Editing an antibody Fv against a Hymenobacter carrier domain-containing protein

Target, a carrier domain-containing protein from Hymenobacter: MKTDELQEQVFALVRKQVWHLRQPVLTPATHLTHDLGLDSVERVQLGIRLEYGLRIEIRDTEIGQWDTLADVLACVGRYLPAAAWPATLPLSHRQSA

Starting Fv, numbered sequentially along each chain: VH: EVQLQESGAELMKPGASVKISCKATGYTFNGGEIEWIKQRPGHSLEWIGEIMPKYGITYYNEKVKGKVTFTADASSNTAYMQLSSLTSEDSAVYYCARDELPLDYWGQGTTLTVSS VL: DIELTQSPATLSVTPGDSVSLSCRASQSVENSLHWYQQKSHESPRLLIKYASQKASGIPSRFSGSGSGTDFTLSINSVETEDFGVYFCQQGAYPPLTFGGGTKLDIK

Structure prediction before any mutation:
């Protein structure tokens, strides 16, 4: 998956999480707490949304360390394979039912 | 093979409630969100809302607030949509769809007819 | 809500013709624009995701292009099985919204 494709997919999922807010333009510099108003519970919910949307498993300790969307992108990118993330490439096995 | 099987057609009277089911086979609900879509005859598709079945986290289009309730039973791989206080405006085909960025598998649709 | 305007509403063609269907968004949706085909009495089928990526199993005659507000679905050499209604859908900003559809009819 190219970096710009990853950012657009992540930002679409973030917008779903914060739909009830007046949505600012999202950038990598956008703060989860200060700009988007996410508390610790909402940050975990965002993490869950990213895991299912991108078919990855993110460690809970990393979710707690996110300050900006750049942190989210860097984190998510570490869990994705270097190859493209399209429907034509099989995802790794899923661990849970 | 991923499939979403919806419950059968419903003929209902105004004021009643109905519950439509969406059973997934070929994957486990842990793999995504289920979106619910309405299509009235002669109209486009309308997003009703979504559920994350494993956690029961729901999100509704404001236009259907108070009309619709989503639930899910992860052990049976089945999502549900309940519509209450039915009117003729609720007559439509209702789809469930798996959201894997974007909606890659759709149920066959449930036709709801509300006759006055 | 983001409004998606599809044109034309109906497009009458002969098999073998090449066609383009337009979808215009009321504000930029970047590349989060998807295309579906719905044949009579069937559920929608995903054709194109993220403006230009063909979904699994979609014939090579289908292609998508565009970004921001203006998007095009192209069908090169229409086949008889392609007749039906085509919808665009944006996924960038909730609520998810669909265009009004373009009906592809036999001439």

All structures and all gains or losses in binding were computed predictions, and none was checked by experiment.

Variant 1, VH Tyr59Met + VL Ala92Leu, underperformed the starting sequence in silico. It exchanged an aromatic ring in CDR-H2 for a flexible thioether and enlarged a small side chain in CDR-L3. Neither Fv could be placed reliably on the target, so no contacts were available to explain the result. The start remained the parent sequence.

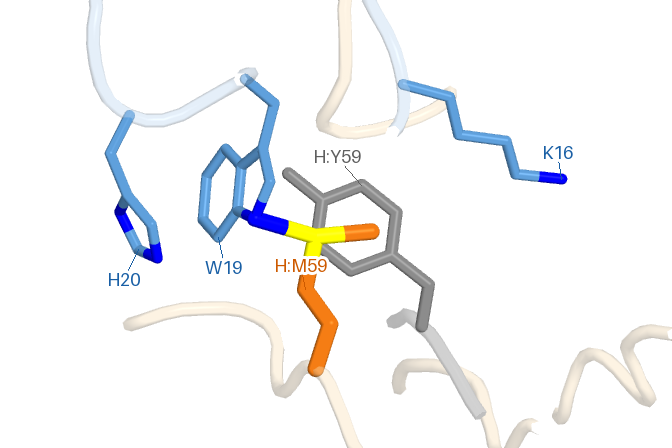
VH Tyr59Met, with the old side chain in gray, the new one in orange, and target Lys16, Trp19 and His20 in blue. Only one of the repeated predictions is pictured each time, with dashes for its possible hydrogen bonds; some don't hold up in repeat predictions, and the text doesn't count them.

Variant 2, VH Tyr59Phe + VL Pro94Ile, was predicted to weaken binding. The first edit removed a hydroxyl from CDR-H2, and the second replaced a backbone-constraining proline in CDR-L3 with a branched side chain. The binding orientation stayed uncertain, leaving the cause unknown, and both edits were dropped.

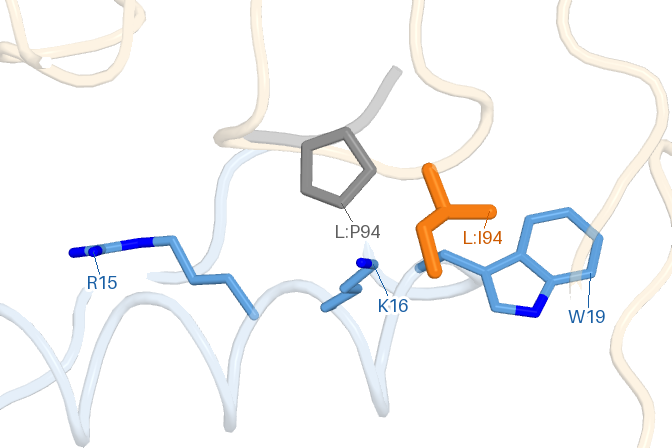
VL Pro94Ile with target Arg15, Lys16 and Trp19.

Variant 3, VH Gly32Ala + VL Asn31Asp, was predicted to be damaging. It added a methyl group to CDR-H1 and a negative charge to CDR-L1. With no dependable model of either complex, the loss could not be traced to a contact, and the parent sequence stood.

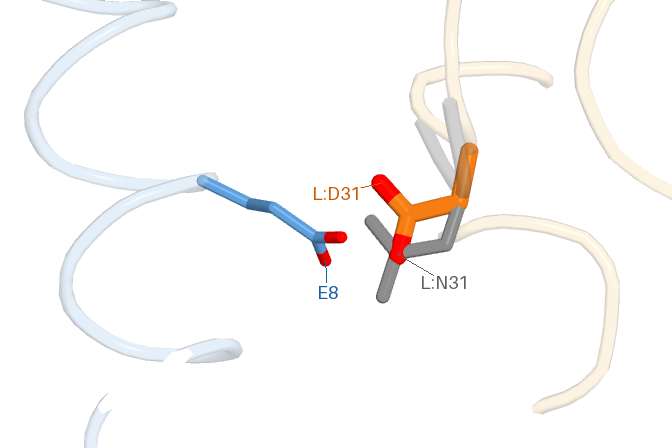
VL Asn31Asp with target Glu8.

Variant 4, VH Asn30Met + VH Gly31Met, was predicted to be tolerated, with no clear gain or loss. Adjacent methionines made CDR-H1 bulkier and more hydrophobic, but the Fv still had no well-defined position on the target. The edits were not kept.

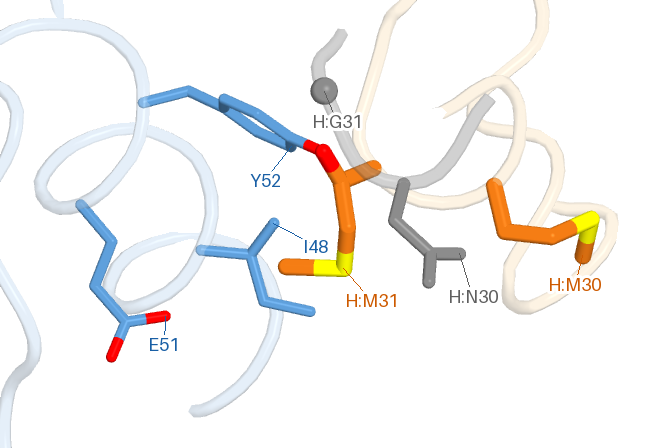
VH Asn30Met + VH Gly31Met with target Ile48, Glu51 and Tyr52, the old binder overlaid on the new pose.

Variant 5, VL Asn31Thr + VL Ser32Ile, outperformed the parent sequence in silico by a wide margin. A credible complex emerged, with these CDR-L1 residues against a helical stretch of the target. VL Thr31 hydrogen-bonded to target Glu8 through both its backbone and its side chain, while VL Ile32 lay against target Glu8, Gln9 and Ala12. A small alanine leaves room on a helix for a larger nonpolar partner, so isoleucine plausibly supplied packing that serine could not. The bonds to a carboxylate also suggested why aspartate at VL 31 might have been unsuitable in variant 3. The contributions of the two edits were not separated, and both entered the parent sequence.

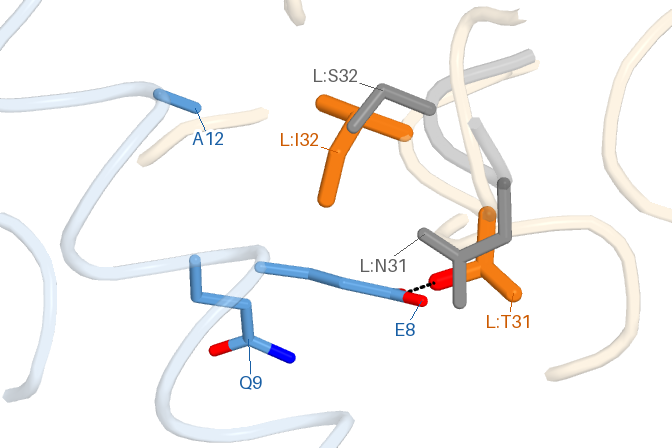
VL Asn31Thr + VL Ser32Ile with target Glu8, Gln9 and Ala12.

With variant 6, VL Gln27His + VL Pro94Tyr, the modelled interface deteriorated sharply. In the parent sequence, VL Gln27 in CDR-L1 only grazed target Gln23, whereas VL Pro94 nestled against target Arg15, Lys16 and Trp19. The variant could no longer be positioned with confidence. A large tyrosine may have crowded the site or altered the shape of CDR-L3, although the histidine could not be ruled out. Neither edit was retained.

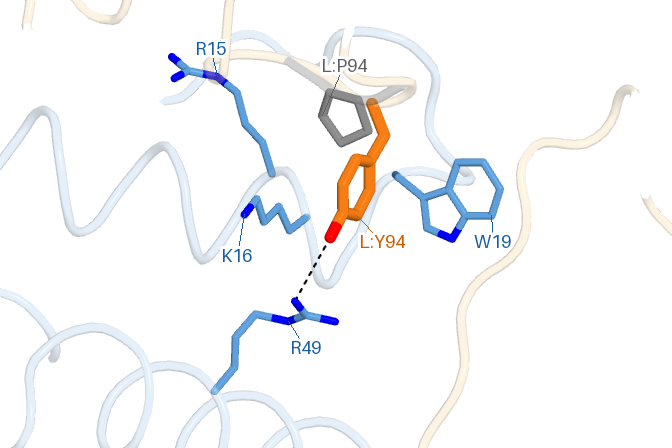
VL Pro94Tyr with target Arg15, Lys16, Trp19 and Arg49.

Variant 7, VH Gly32Ala + VL Tyr93Thr, was predicted to weaken binding. VL Tyr93 in CDR-L3 had spanned target Arg15 and Gln23, and the shorter threonine reached only Gln23. VH Ala32, like the glycine, hardly met target Tyr52. Elsewhere, VH Glu33, Met52 and Pro53 gained contact with that tyrosine, but VH Tyr59 left target Trp19, VH Leu101 left target Gln9, and VH Asp104 lost its salt bridge to target Arg55. The losses apparently outweighed the new packing, and the parent sequence was unchanged.

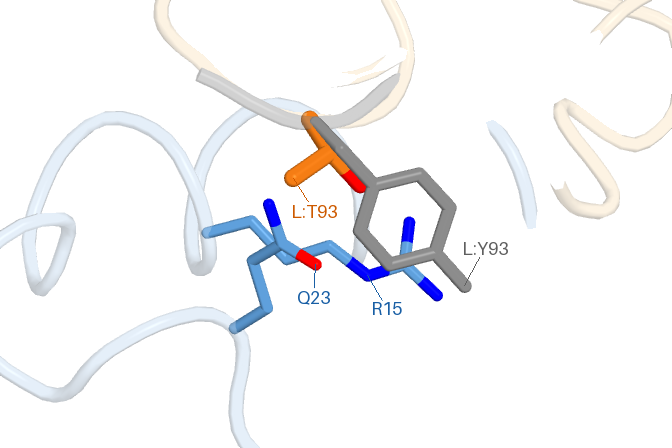
VL Tyr93Thr with target Arg15 and Gln23.

Variant 8, VH Gly32Lys + VL Glu30Ile, underperformed in silico. The CDR-L1 isoleucine kept contact with target Glu8 and removed a negative charge beside it, which looked helpful. The lysine, however, brought a positive charge against target Arg55. VH Asp104 lost its salt bridge to that arginine, and VH Tyr59 traded packing with target Trp19 for a hydrogen bond to target Gln17. Repulsion from the lysine was a possible cause, though the similarly charged VH Arg98 no longer sat near target Arg55. The pair was discarded.

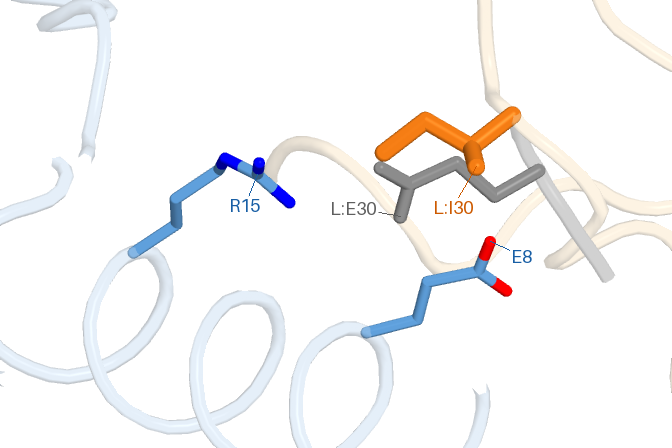
VL Glu30Ile with target Glu8 and Arg15.

Variant 9, VH Tyr55Phe + VL Tyr50Trp, left predicted binding essentially unchanged. In CDR-H2, VH Phe55 kept the tyrosine's contact with target Ile48 and added target Gln45. In CDR-L2, VL Trp50 rested on target Gln9 as the tyrosine had. VL Ile32 lost contact with that glutamine, while VL Lys49 was no longer close to the like charge of target Arg55. These small changes may have cancelled out, and the parent sequence stayed as it was.

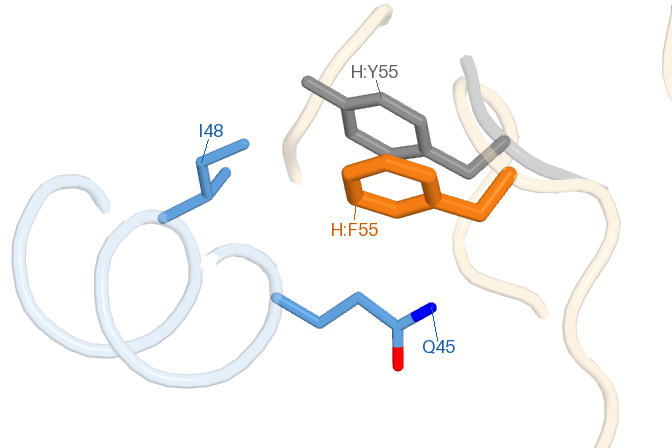
VH Tyr55Phe with target Gln45 and Ile48, the old binder overlaid on the new pose.

Variant 10, VH Tyr55Phe + VH Glu100Ser, was predicted to be advantageous. VH Phe55 again covered target Gln45 as well as Ile48. In CDR-H3, VH Glu100 had formed a salt bridge with target Arg55, whereas the serine only brushed target Tyr52, Gly53 and Arg55. The contacts did not readily explain the gain, although a surface salt bridge can repay less than it costs to strip water from its charges. Comparison with variant 9 pointed toward the serine, but the tryptophan there could have masked a benefit from phenylalanine. Both edits were carried forward.

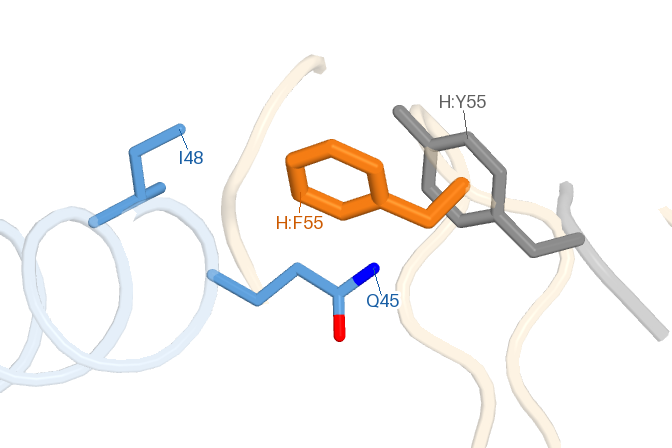
VH Tyr55Phe with target Gln45 and Ile48.

With variant 11, VH Gly31Asn + VH Asp104Asn, the modelled interface improved. VH Gly31 had skimmed target Ile48 and Tyr52, and the asparagine skimmed only Tyr52. In CDR-H3, neutral VH Asn104 gave up the aspartate's salt bridge to target Arg55, and VH Asp99 switched from target Lys16 to that arginine. Target Tyr52 gained packing from VH Tyr27 and a hydrogen bond from VH Arg98. The benefit therefore seemed to come from rearranged neighbours and could not be assigned to either edit alone. This variant became the parent sequence.

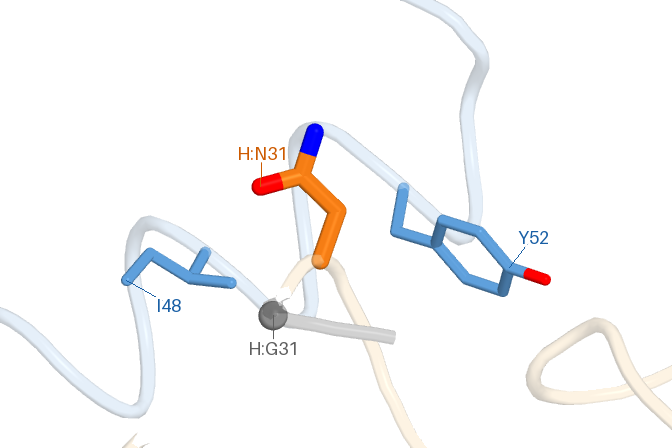
VH Gly31Asn with target Ile48 and Tyr52.

Variant 12, VH Glu33Tyr + VH Met52Ile, was predicted to be severely damaging. VH Glu33 in CDR-H1 had formed salt bridges with target Lys16 and Arg49, and tyrosine kept only the packing against Arg49. VH Met52 in CDR-H2 had lightly touched target Gln45, Ile48 and Arg49, of which isoleucine grazed only the last. The hydrogen bond from VH Arg98 to target Tyr52 also disappeared. New contact between VL Leu96 and target Lys16 was probably a poor substitute for charge pairing. The edits were dropped.

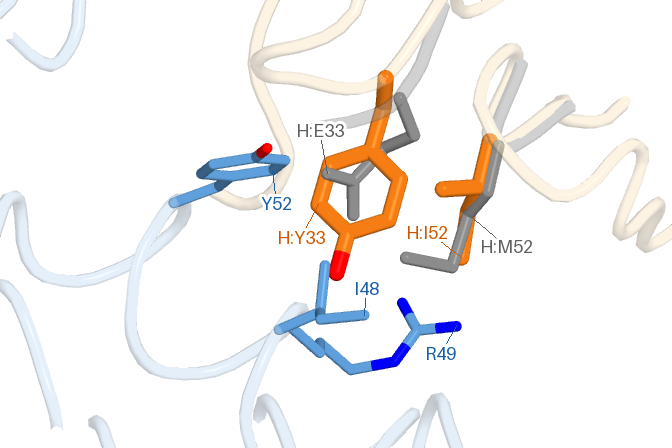
VH Glu33Tyr + VH Met52Ile with target Ile48, Arg49 and Tyr52, the old binder overlaid on the new pose.

Variant 13, VH Thr28Asn + VH Glu33Tyr, underperformed the parent sequence in silico. VH position 28 in CDR-H1 made no lasting contact before or after, which made the lost salt bridges of VH Glu33 the likelier cause. VH Tyr33 and VH Tyr59 each gained a hydrogen bond to target Gln17, while VL Tyr93 parted from target Gln23. The decline was milder than in variant 12, perhaps because VH Met52 remained and now leaned on target Ile48. The parent sequence was kept.

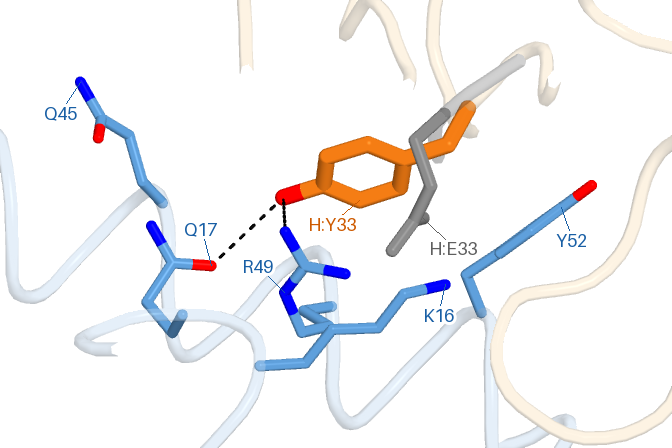
VH Glu33Tyr with target Lys16, Gln17, Gln45, Arg49 and Tyr52.

Variant 14, VH Glu50Tyr + VH Leu101Arg, was predicted to weaken binding greatly. VH Glu50 in CDR-H2 had paired with target Lys16 and Arg49, and VH Leu101 in CDR-H3 had covered target Gln9, Ala12 and Leu13. The variant had no trustworthy placement. Removing a countercharge or forcing arginine onto a largely nonpolar patch could each have been responsible, and neither edit was adopted.

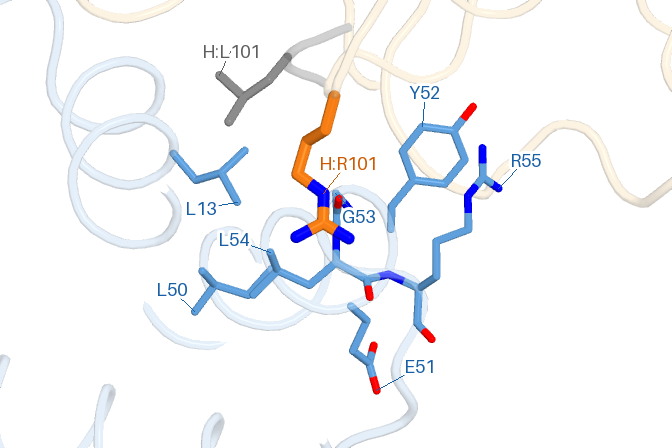
VH Leu101Arg with target Leu13 and Leu50 through Arg55, the variant overlaid on the earlier design's pose.

With variant 15, VH Tyr105Thr + VL Glu30Arg, the modelled interface deteriorated badly. VH Tyr105 in CDR-H3 had made marginal contact with target Arg55, and threonine made no steady contact. VL Arg30 lay against target Glu8 without forming the salt bridge that charge reversal might have offered. Meanwhile, VL Thr31 lost its backbone hydrogen bond to target Glu8, VH Glu33 its salt bridge to target Lys16, and VH Arg98 its hydrogen bond to target Tyr52. Such scattered losses suggested a shift in how the Fv sat. The parent sequence stood.

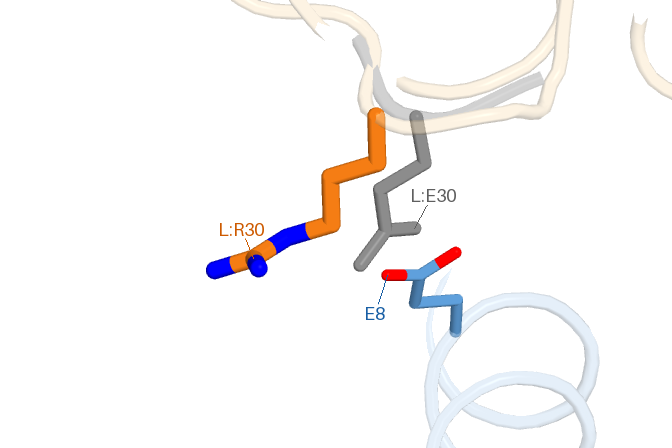
VL Glu30Arg with target Glu8.

Variant 16, VH Glu33Tyr + VL Pro95Leu, was predicted to be damaging. VL Leu95 in CDR-L3 met target Trp19 as the proline had. VH Tyr33 hydrogen-bonded to target Gln17 and the backbone of target Gln45, and lay against target Ile48 and Arg49. VH Ser100 and VH Tyr105 gained hydrogen bonds to target Arg49 and Arg55, respectively. These gains apparently could not replace the salt bridges of VH Glu33, along with the lost contacts of VH Phe55 with target Ile48 and VL Tyr93 with target Gln23, and the hydrogen bond from VH Arg98 to target Tyr52. The edits were not kept.

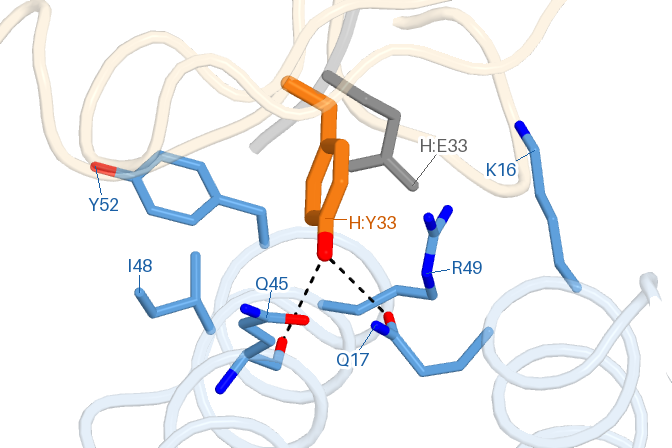
VH Glu33Tyr with target Lys16, Gln17, Gln45, Ile48, Arg49 and Tyr52.

The best design was variant 11, which carried VH Gly31Asn + VH Tyr55Phe + VH Glu100Ser + VH Asp104Asn + VL Asn31Thr + VL Ser32Ile. It far outperformed the start in silico, and its interface was predicted with moderate confidence.

Final sequence: VH: EVQLQESGAELMKPGASVKISCKATGYTFNNGEIEWIKQRPGHSLEWIGEIMPKFGITYYNEKVKGKVTFTADASSNTAYMQLSSLTSEDSAVYYCARDSLPLNYWGQGTTLTVSS VL: DIELTQSPATLSVTPGDSVSLSCRASQSVETILHWYQQKSHESPRLLIKYASQKASGIPSRFSGSGSGTDFTLSINSVETEDFGVYFCQQGAYPPLTFGGGTKLDIK

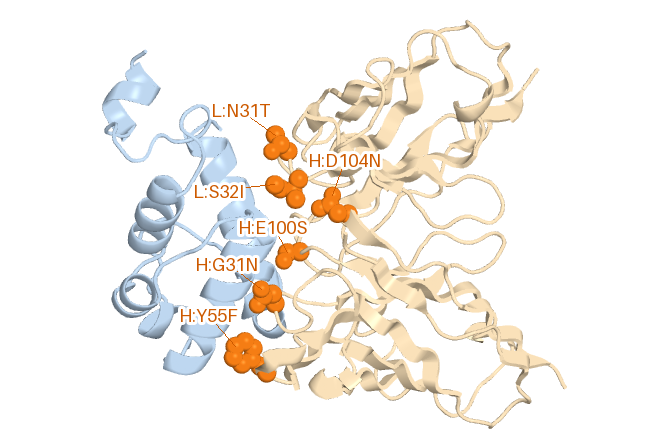
The whole final complex, with the target in pale blue, the binder in pale orange, and side chains that differ from the start as orange spheres.

Against the target helix bearing Glu8, Gln9, Ala12 and Leu13, the predictions favored a neutral hydrogen-bonding residue at VL 31 and aliphatic side chains at VL 32 and VH 101. At target Lys16 and Arg49 they favored an acidic cluster of VH Glu33 and VH Glu50, joined at the lysine by VH Glu35. Target Arg15 and Trp19 were covered by the rings of VL Tyr93, Pro94 and Pro95 and of VH Trp47 and Tyr59, while VH Phe55 covered target Gln45 and Ile48. Around target Tyr52 and Arg55, the preferred arrangement had VH Tyr27, Arg98 and Asp99 making the contacts, with small neutral residues at VH 100 and 104.

The predictions disfavored variants with tyrosine in the acidic cluster, a positive charge at VH 32, VH 101 or VL 30, a bulkier replacement for VL Pro94, or a shorter one for VL Tyr93. Because edits came in pairs, each of these lessons remained an inference. Overall, the models favored keeping the salt bridges of VH Glu33 and VH Glu50 over adding hydrogen bonds and packing at their expense.